# A Nanobody on a BLUF Domain: Reading the Interface Swap by Swap

## The two chains and the site

The target was a BLUF domain-containing protein from Alphaproteobacteria; BLUF domains are flavin-binding sensors of blue light. The binder was a nanobody of 113 residues, numbered here sequentially along the chain rather than by an antibody scheme.

Target sequence: MPRAGGRGESMHRICYMSRAALSGEVDLDGILTVSRLRNGTDGITGLLLADGTRYLQALEGEADAVRACYARIAQDDRHCDIVTVADEAIAQRQFGTWSMDYRDPGLVSRDDYKAQTSLNVAGVTDMWLRAMFVGFAVLSR

Starting binder sequence: DVQLQASGGGSVQAGGSLRLSCVASQNILTFNIMGWYRQVPGSQRERVALIGRRATTYAGSVEGRFTISRDNAKNSIYLQMNNLKPEDSAVYYCRALNYRIYWGQGTQVTVSS

A model of the two together, with the target as the first chain:
């Protein structure tokens, strides 16, 4: 794949927030099944946070793959009120794998969730991205 | 299924040391975070120490006395507990986290004054 000569971006990030659409229950197995299969095949890395009522995700990869992934996510009826918070070309990935972190309020205190989220993003050098994820955890109900 | 086997608990006098071990049944690199929690009867489990891919964090009450570490070749994490206090007495649980939470069985730590 050529990187010179005006071809499109080779590496891209989309970040979005959304709300759980139905019942307030997080469909962990459904989210994992779709995301694991497609992200692995498409070379997509990132981090998905879920707290039972809201989602925050960063997706990184080849621009066409990330945009196609996000288009499918936008049509998923398990969430609503989707807000794109970043959509940009990037020089390098901030996440080496794709992973999901779920807060179960009965098992994970707010302070504990903040601590584990801070660890999940400790290797992220983009300060805006890191602050966004830590902020999600801090504001988790 | 993921299994976590915690060991190393016991009885010790205040000021003493113990080392807890937790062996996972699968490659621990598949977990985002592993760590140790503790619980006294009648209380919620409280976080003691967590280890992520690039960093560690500790509860304030144990910082400077406890050290969490990881040995990827042995699929294990450890908790070195120094300068133990009676307040550290609890059942200690190993936890591993990816998209699901996995708990080990508890190991009792008892610190006599």
């Amino acid at each position: 794949m050529p990187r010179a000569g005006g071809r499109g971006e080779s590496m891209h990030r989309i970040c979005y927030m959304s709300r759980a659409a139905l019942s307030g229950e997080v469909d962990l197995d459904g989210i994992l099944t779709v995301s694991r299969l497609r992200n692995g095949t498409d070379g997509i890395t990132g981090l998905l946070l879920a707290d039972g009522t809201r989602y925050l995700q960063a997706l990184e990869g080849e621009a066409d793959a990330v945009r196609a992934c996000y288009a499918r996510i936008a049509q998923d009826d398990r969430h609503c009120d989707i807000v794109t918070v970043a959509d940009e070309a990037i020089a390098q990935r901030q996440f080496g794998t794709w992973s999901m972190d779920y807060r179960d309020p009965g098992l994970v205190s707010r302070d504990d969730y903040k601590a584990q989220t801070s660890l999940n993003v400790a290797g992220v050098t983009d300060m805006w991205l890191r602050a966004m994820f830590v902020g999600f955890a801090v504001l988790s109900r | 299924d993921v299994q976590l086997q915690a060991s190393g608990g016991g009885s010790v006098q205040a000021g003493g040391s113990l080392r807890l071990s937790c062996v996972a049944s699968q490659n621990i690199l598949t977990f985002n975070i592993m760590g140790w929690y503790r619980q006294v009867p009648g209380s919620q489990r409280e976080r003691v120490a967590l280890i992520g891919r690039r960093a560690t964090t500790y509860a304030g009450s144990v910082e400077g006395r406890f050290t969490i570490s990881r040995d990827n070749a042995k699929n294990s994490i450890y908790l070195q507990m120094n300068n133990l206090k009676p307040e550290d007495s609890a059942v200690y649980y190993c936890r591993a986290l990816n998209y699901r939470i996995y708990w080990g069985q508890g190991t009792q730590v008892t610190v006599s004054s």

Every structure and every binding effect below is a model's prediction, not a measurement, and experiments might show something different.

The site combined three kinds of surface on the target. Its helices offered leucines (Leu28, Leu32, Leu119) alongside acids (Asp29, Asp111, Asp112) and the polar Gln116 and Asn120. A strand ran from Ser99 through Met100, Asp101 and Tyr102 to Arg103, and loops added Asp104, Val108, Ala122 and Gly123. A binder therefore faced greasy patches set among negative charges. The starting nanobody, the first incumbent, had no pose that could be trusted, so its contacts could not be read residue by residue.

## CDR1 and its neighbors in CDR2 and CDR3

The first mutant carried two swaps, Ile33 to Arg in CDR1 and Thr57 to Phe in CDR2. What either old residue touched was uncertain. There was reason to expect that the pair would make binding to the target weaker, so the incumbent stayed. The new pose was no more trustworthy. Arg33 put a charge where an oily side chain had been, which may have hurt, but the two swaps could not be separated.

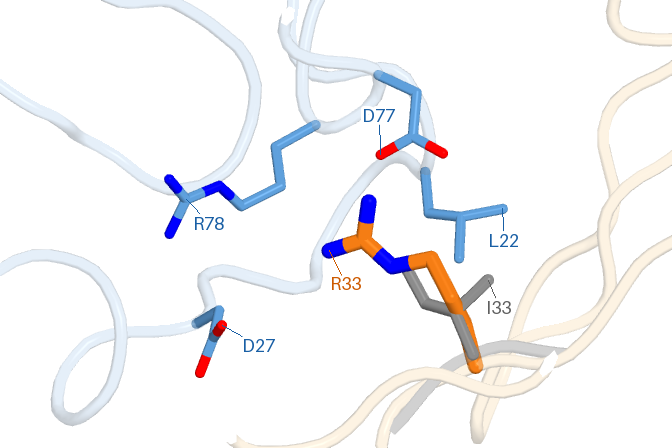
Ile33 to Arg, with the old side chain in gray, the new one in orange and target residues Leu22, Asp27, Asp77 and Arg78 in blue; the old binder is laid onto the new pose. Each close-up shows one of several predicted models, with close polar atoms joined by dashes; only those that persist from model to model count as bonds in the text.

The next mutant took Tyr99 to Phe in CDR3, at a position whose contacts were also unclear. In this binder, the swap was predicted to reduce binding, and the incumbent was kept. Phe99 gave no dependable contacts either. The swap removed only a hydroxyl, so a lost polar interaction was a plausible cause.

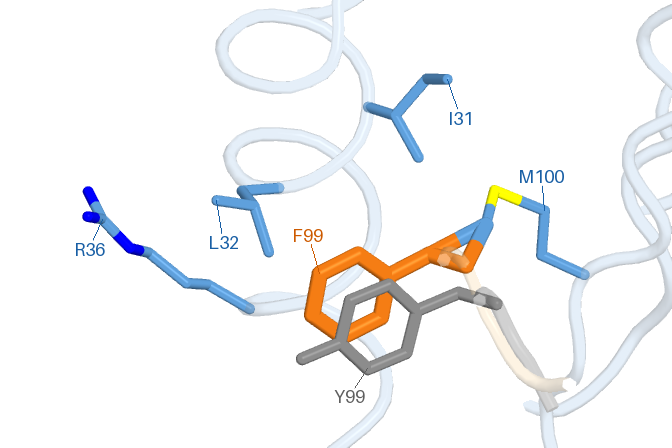
Tyr99 to Phe, shown with target residues Ile31, Leu32, Arg36 and Met100.

Asn32 to Gly came next, in CDR1, again with no reliable contacts for the old residue. Following this swap, the target was predicted to be bound worse than by the incumbent, which remained in place. The model still could not settle on a pose. Glycine has no side chain with which to replace asparagine's polar amide, and that may have been the cost.

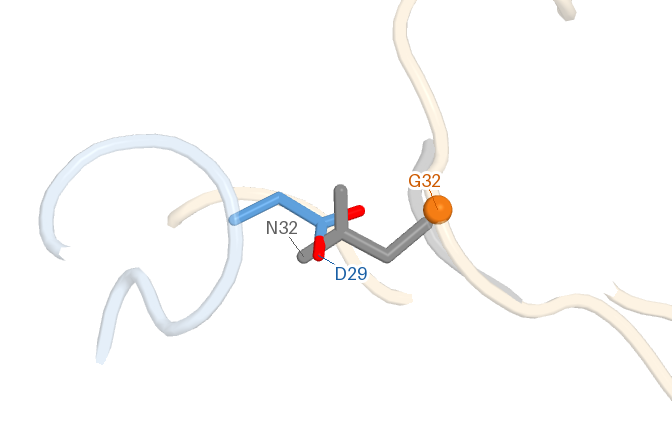
Asn32 to Gly, shown near target residue Asp29, with the old binder laid onto the new pose.

Two conservative swaps were then paired: Ile33 to Leu in CDR1 and Ile51 to Leu in CDR2. Neither isoleucine had a contact that could be relied on. There was reason to expect weaker binding from the pair, and the incumbent went unchanged. Contacts stayed unresolved. Both swaps kept the oiliness and changed only the shape, so fit may have mattered, though the pairing hid which one counted.

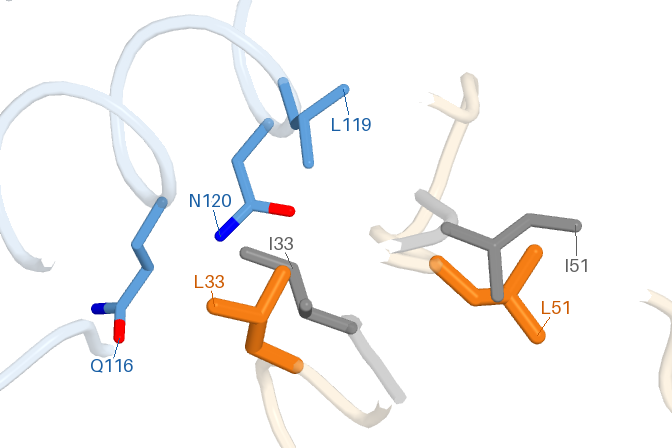
Ile33 to Leu and Ile51 to Leu, shown with target residues Gln116, Leu119 and Asn120.

Another pair joined Ile33 to Tyr with Thr57 to Leu, and the old contacts were as uncertain as before. In this binder, the two swaps together were predicted to reduce binding, so neither was carried forward. No contact could be assigned with confidence to Tyr33 or Leu57. Tyrosine is much bulkier than isoleucine and may have fitted poorly, but Leu57 could equally have contributed.

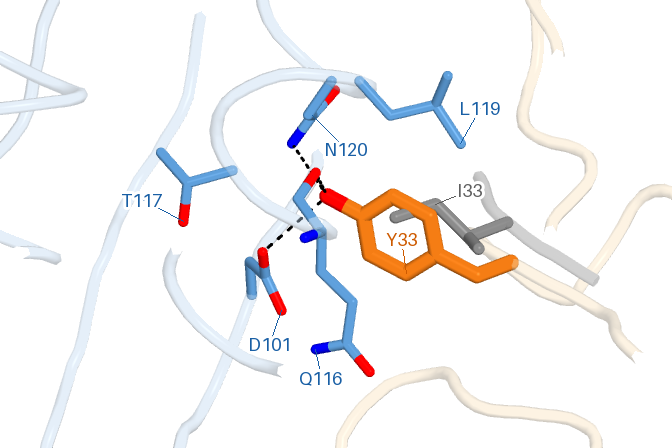
Ile33 to Tyr, shown with target residues Asp101, Gln116, Thr117, Leu119 and Asn120.

## The CDR3 loop, from Arg95 to Tyr99

Asn98 to Thr changed one polar residue for another in CDR3, where the role of the old side chain was unknown. Following this swap, the target was predicted to be bound worse than by the incumbent, which held its place. The pose was still not dependable, and the contacts offered no explanation. The loss of the amide group is one possibility.

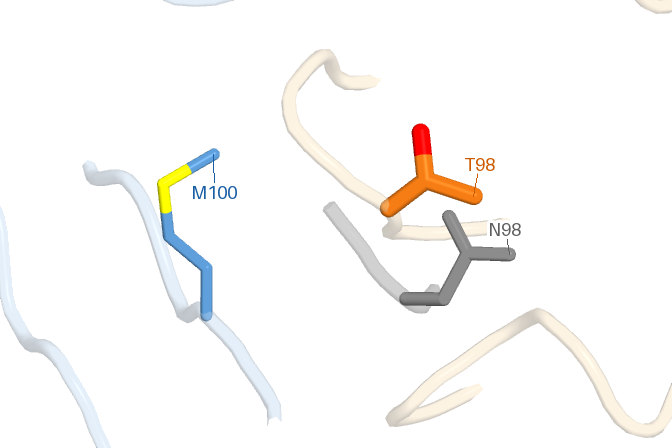
Asn98 to Thr, shown with target residue Met100.

Arg95 to His fell at the start of CDR3, where the arginine's partners could not be named. There was reason to expect that the swap would make binding weaker, and the incumbent remained. His95 had no firm contacts to report. Histidine is shorter than arginine and usually carries less positive charge, a likely drawback on a surface rich in acids.

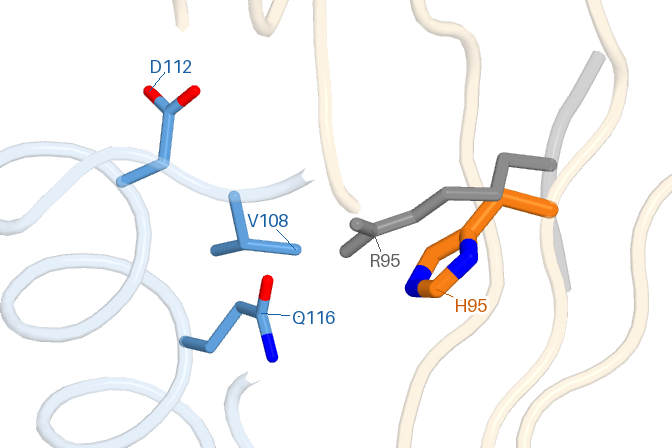
Arg95 to His, shown with target residues Val108, Asp112 and Gln116.

Tyr99 was then revisited with a swap to Trp, its contacts in the incumbent still unresolved. In this binder, the swap was predicted to reduce binding, and Tyr99 was retained. Trp99 could not be placed with confidence. Like phenylalanine, tryptophan is aromatic but lacks tyrosine's hydroxyl, so both results fitted a need for that group.

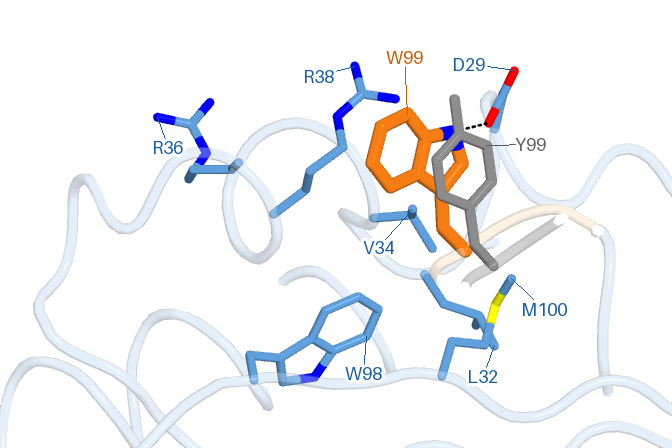
Tyr99 to Trp, shown with target residues Asp29, Leu32, Val34, Arg36, Arg38, Trp98 and Met100.

## CDR1 again, and the tip of CDR3

Ile33 to Val was a single swap at a position seen before only in pairs, and the isoleucine's contacts were still unknown. Following it, the target was predicted to be bound worse than by the incumbent, which stayed. Val33 brought no clearer pose. Valine is oily but slightly smaller, so a little lost contact could account for the drop.

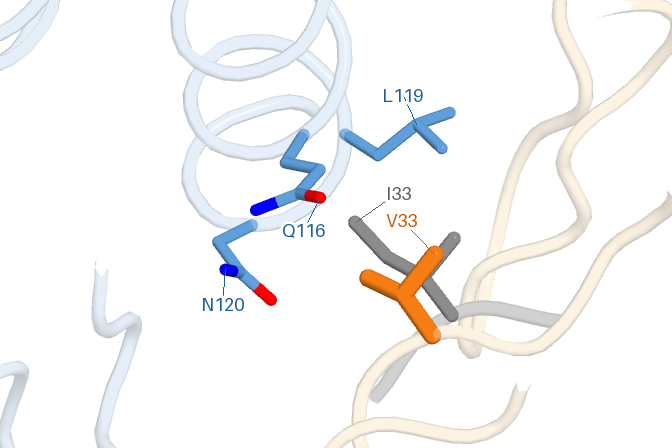
Ile33 to Val, shown with target residues Gln116, Leu119 and Asn120.

Asn32 to Ser kept a polar side chain in CDR1 but a smaller one; the asparagine's own contacts were not established. There was reason to expect weaker binding from this swap, and Asn32 was kept. The model offered no firm contacts for Ser32. Serine, like glycine, lacks the amide, which was consistent with that group being useful.

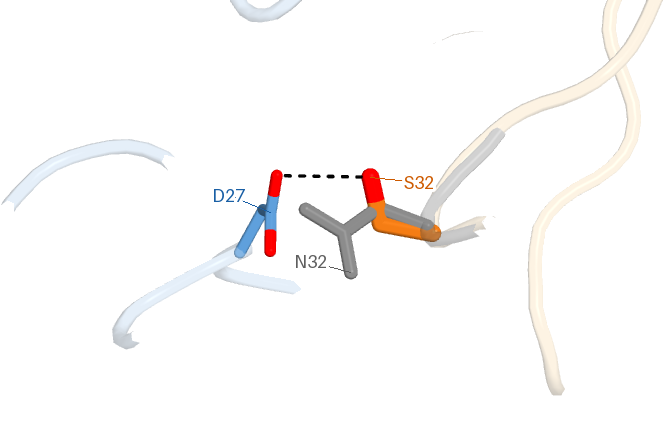
Asn32 to Ser, shown near target residue Asp27, with the old binder laid onto the new pose.

A double mutant changed Tyr99 to Leu and Arg100 to Tyr, both in CDR3 and both without assignable contacts beforehand. In this binder, the pair was predicted to reduce binding, so the incumbent persisted. The new residues were no easier to place. Position 99 lost its aromatic ring and hydroxyl while position 100 lost a positive charge; either could have mattered.

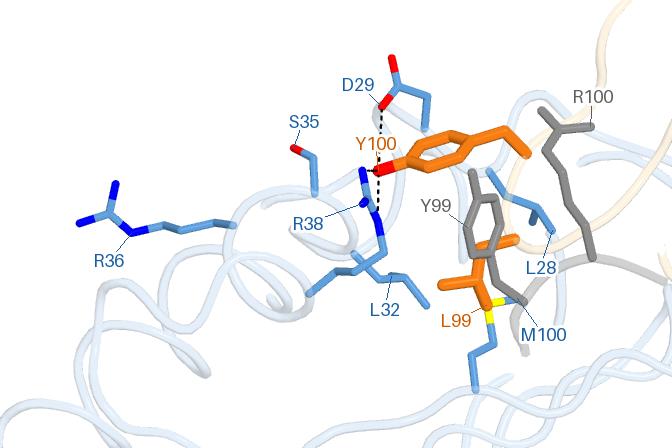
Tyr99 to Leu and Arg100 to Tyr, shown with target residues Leu28, Asp29, Leu32, Ser35, Arg36, Arg38 and Met100.

Next, Gly52 to Ile in CDR2 was combined with the Tyr99 to Phe swap already seen alone. Neither old residue had a trustworthy contact. Following the two swaps, the target was predicted to be bound worse than by the incumbent, which was retained. The pose remained uncertain. The missing hydroxyl at position 99 may again have contributed, while the effect of Ile52 could not be isolated.

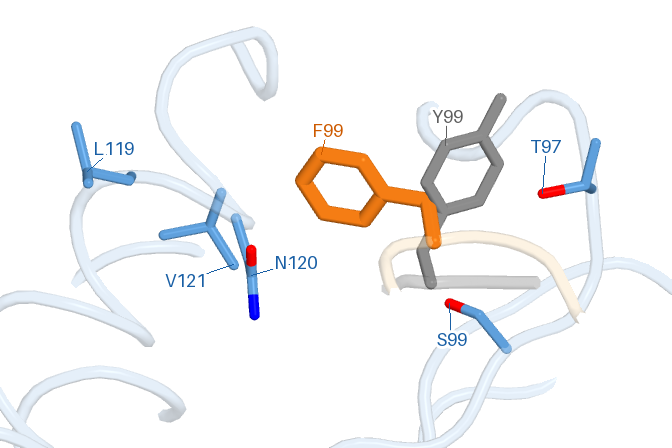
Tyr99 to Phe, shown with target residues Thr97, Ser99, Leu119, Asn120 and Val121, with the old binder laid onto the new pose.

## CDR2 and position 101

The next mutant joined Arg54 to His in CDR2 with Ile101 to Tyr in CDR3. The contacts of both old residues were unknown. There was reason to expect that the pair would make binding much stronger, and this mutant became the incumbent. Its contacts could now be read: His54 lay against the target's Gly123, while Tyr101 sat against Val108 and its side chain hydrogen-bonded to the backbone of the target's Tyr102. Tyrosine can combine oily contact with a hydrogen bond, which isoleucine cannot, but the credit belonged to the pair.

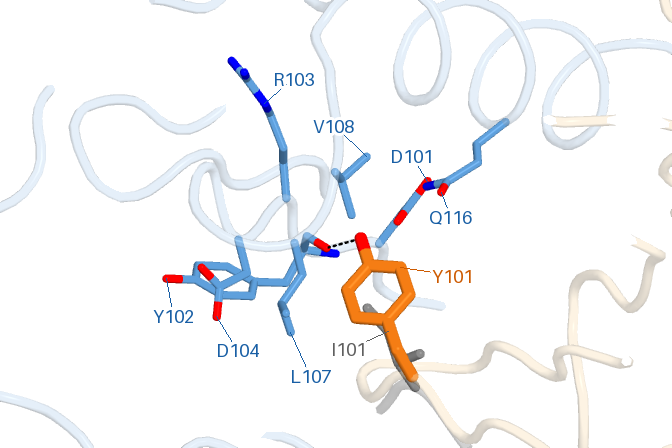
Ile101 to Tyr, shown with target residues Asp101, Tyr102, Arg103, Asp104, Leu107, Val108 and Gln116.

Arg53 to Lys followed in CDR2, where the arginine had no lasting contact with the target. In this binder, the swap was predicted to leave binding about the same, and the incumbent kept its arginine. Lys53 made only a glancing contact with the target's Thr97. The positive charge was preserved at a position that did little, which probably explains the small effect.

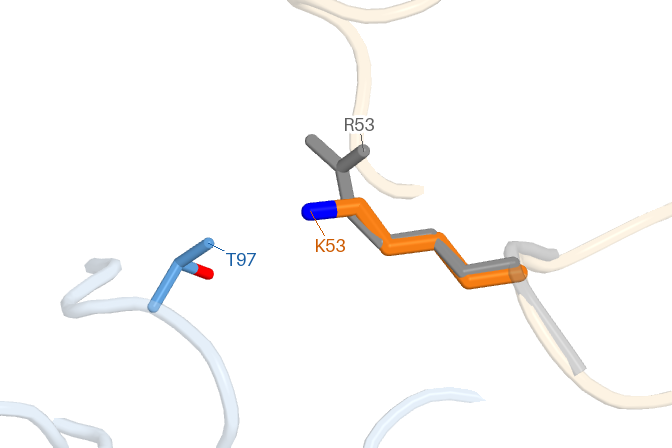
Arg53 to Lys, shown with target residue Thr97.

Leu50 to Arg, also in CDR2, replaced a side chain that rested against the target's Leu119. Following this swap, the target was predicted to be bound far worse than by the incumbent, which stayed. The trustworthy pose was lost, and with it any readable contact for Arg50. A charged side chain is a poor partner for leucine, and that mismatch was the likely cause.

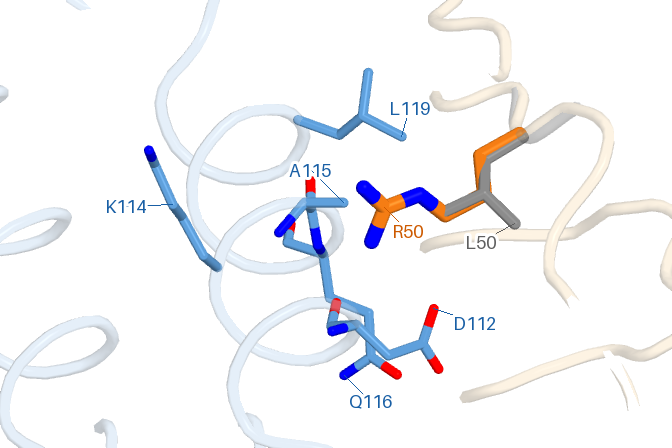
Leu50 to Arg, shown with target residues Asp112, Lys114, Ala115, Gln116 and Leu119, with the mutant laid onto the earlier design's pose.

## CDR3 against Gln116 and the strand

Leu97 to Asn changed a CDR3 residue that leaned on the target's Gln116. There was reason to expect that the swap would make binding stronger, and the mutant became the new incumbent. Asn97 made only light contact with the target's Asp101 and Gln116, while Tyr99 gained contact with Leu28. A polar side chain probably suited these polar neighbors better than leucine did.

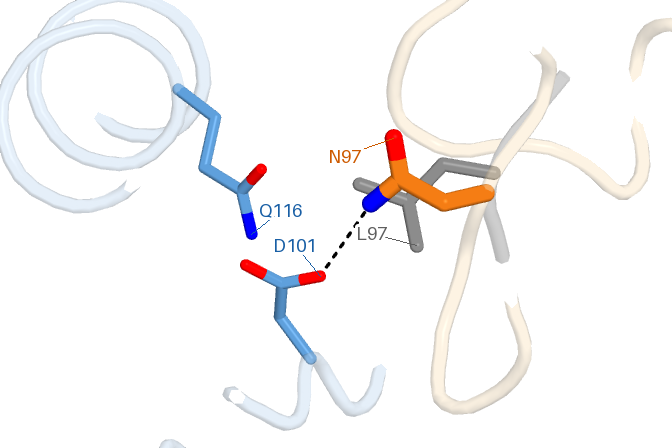
Leu97 to Asn, shown with target residues Asp101 and Gln116.

The last mutant paired Thr56 to Tyr in CDR2 with Tyr101 to Asn in CDR3. Thr56 had brushed the target's Leu119. Tyr101 had lain against Tyr102, Val108 and Gln116, with hydrogen bonds to Gln116 and to the backbone of Tyr102. In this binder, the pair was predicted to reduce binding severely, so the incumbent stood. Tyr56 touched Leu119 as lightly as threonine had. Asn101 kept the bond to the Tyr102 backbone but lost the rest, and Tyr99 lost its hydrogen bond to Asp29, though Arg47 gained contact with Asp112. The smaller, non-aromatic Asn101 was a likely contributor, but the swaps were not tested apart.

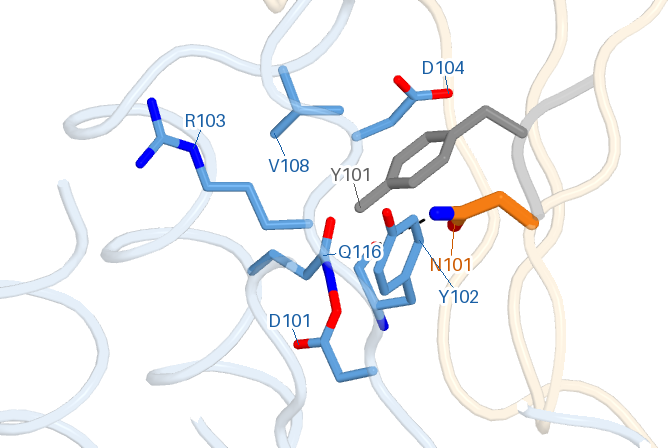
Tyr101 to Asn, shown with target residues Asp101, Tyr102, Arg103, Asp104, Val108 and Gln116.

## The assembled interface

The best design overall was the incumbent carrying His54, Asn97 and Tyr101. It was predicted to bind far better than the starting nanobody, with moderate confidence in its modeled interface.

Final binder sequence: DVQLQASGGGSVQAGGSLRLSCVASQNILTFNIMGWYRQVPGSQRERVALIGRHATTYAGSVEGRFTISRDNAKNSIYLQMNNLKPEDSAVYYCRANNYRYYWGQGTQVTVSS

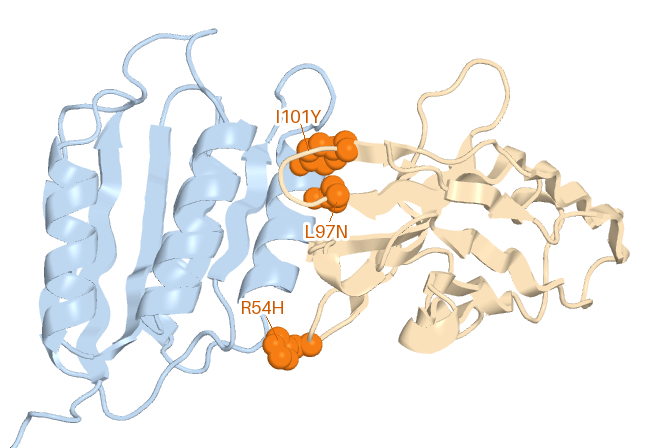
The whole final complex, with the target in pale blue, the binder in pale orange and the side chains that differ from the start as orange spheres.

## What this target wants from a binder

The predictions favored an oily center ringed by polar and positively charged side chains. At the center, Leu50 and Thr57 met the target's Leu119, and Ile33 met Leu119, Gln116 and Asn120. Position 50 should stay oily and uncharged. Isoleucine was the best residue tried at position 33: even valine alone was predicted to be worse, while the arginine, leucine and tyrosine results came with second swaps.

In CDR3, Tyr99 reached Leu28, Leu32 and Met100 and hydrogen-bonded to Asp29. Keeping tyrosine there was favored, since phenylalanine and tryptophan each looked worse alone. Tyrosine also looked valuable at position 101, against Val108, Gln116 and Tyr102, although both swaps there were made in pairs. Asparagine was favored over leucine at position 97.

Polar and charged contacts framed this core. The side chain of Asn32 hydrogen-bonded to the backbone of Met100, which fits the predicted losses with glycine and serine. Arg95 hydrogen-bonded to Gln116, and histidine was a poor substitute. Arg100 formed a salt bridge with Asp29, and Arg47 did so with Asp111 and Asp112, so positive charge appeared useful at both, though neither was tested alone. His54 rested on Ala122 and Gly123, but its own share of the gain is unknown.

The predictions therefore advise against placing charge beside Leu119, trimming Ile33 or removing the hydroxyl of Tyr99. Position 53 seemed tolerant, at least of lysine. The effects of changes at positions 51, 52, 56 and 57 remain open, because each was tried only alongside another swap.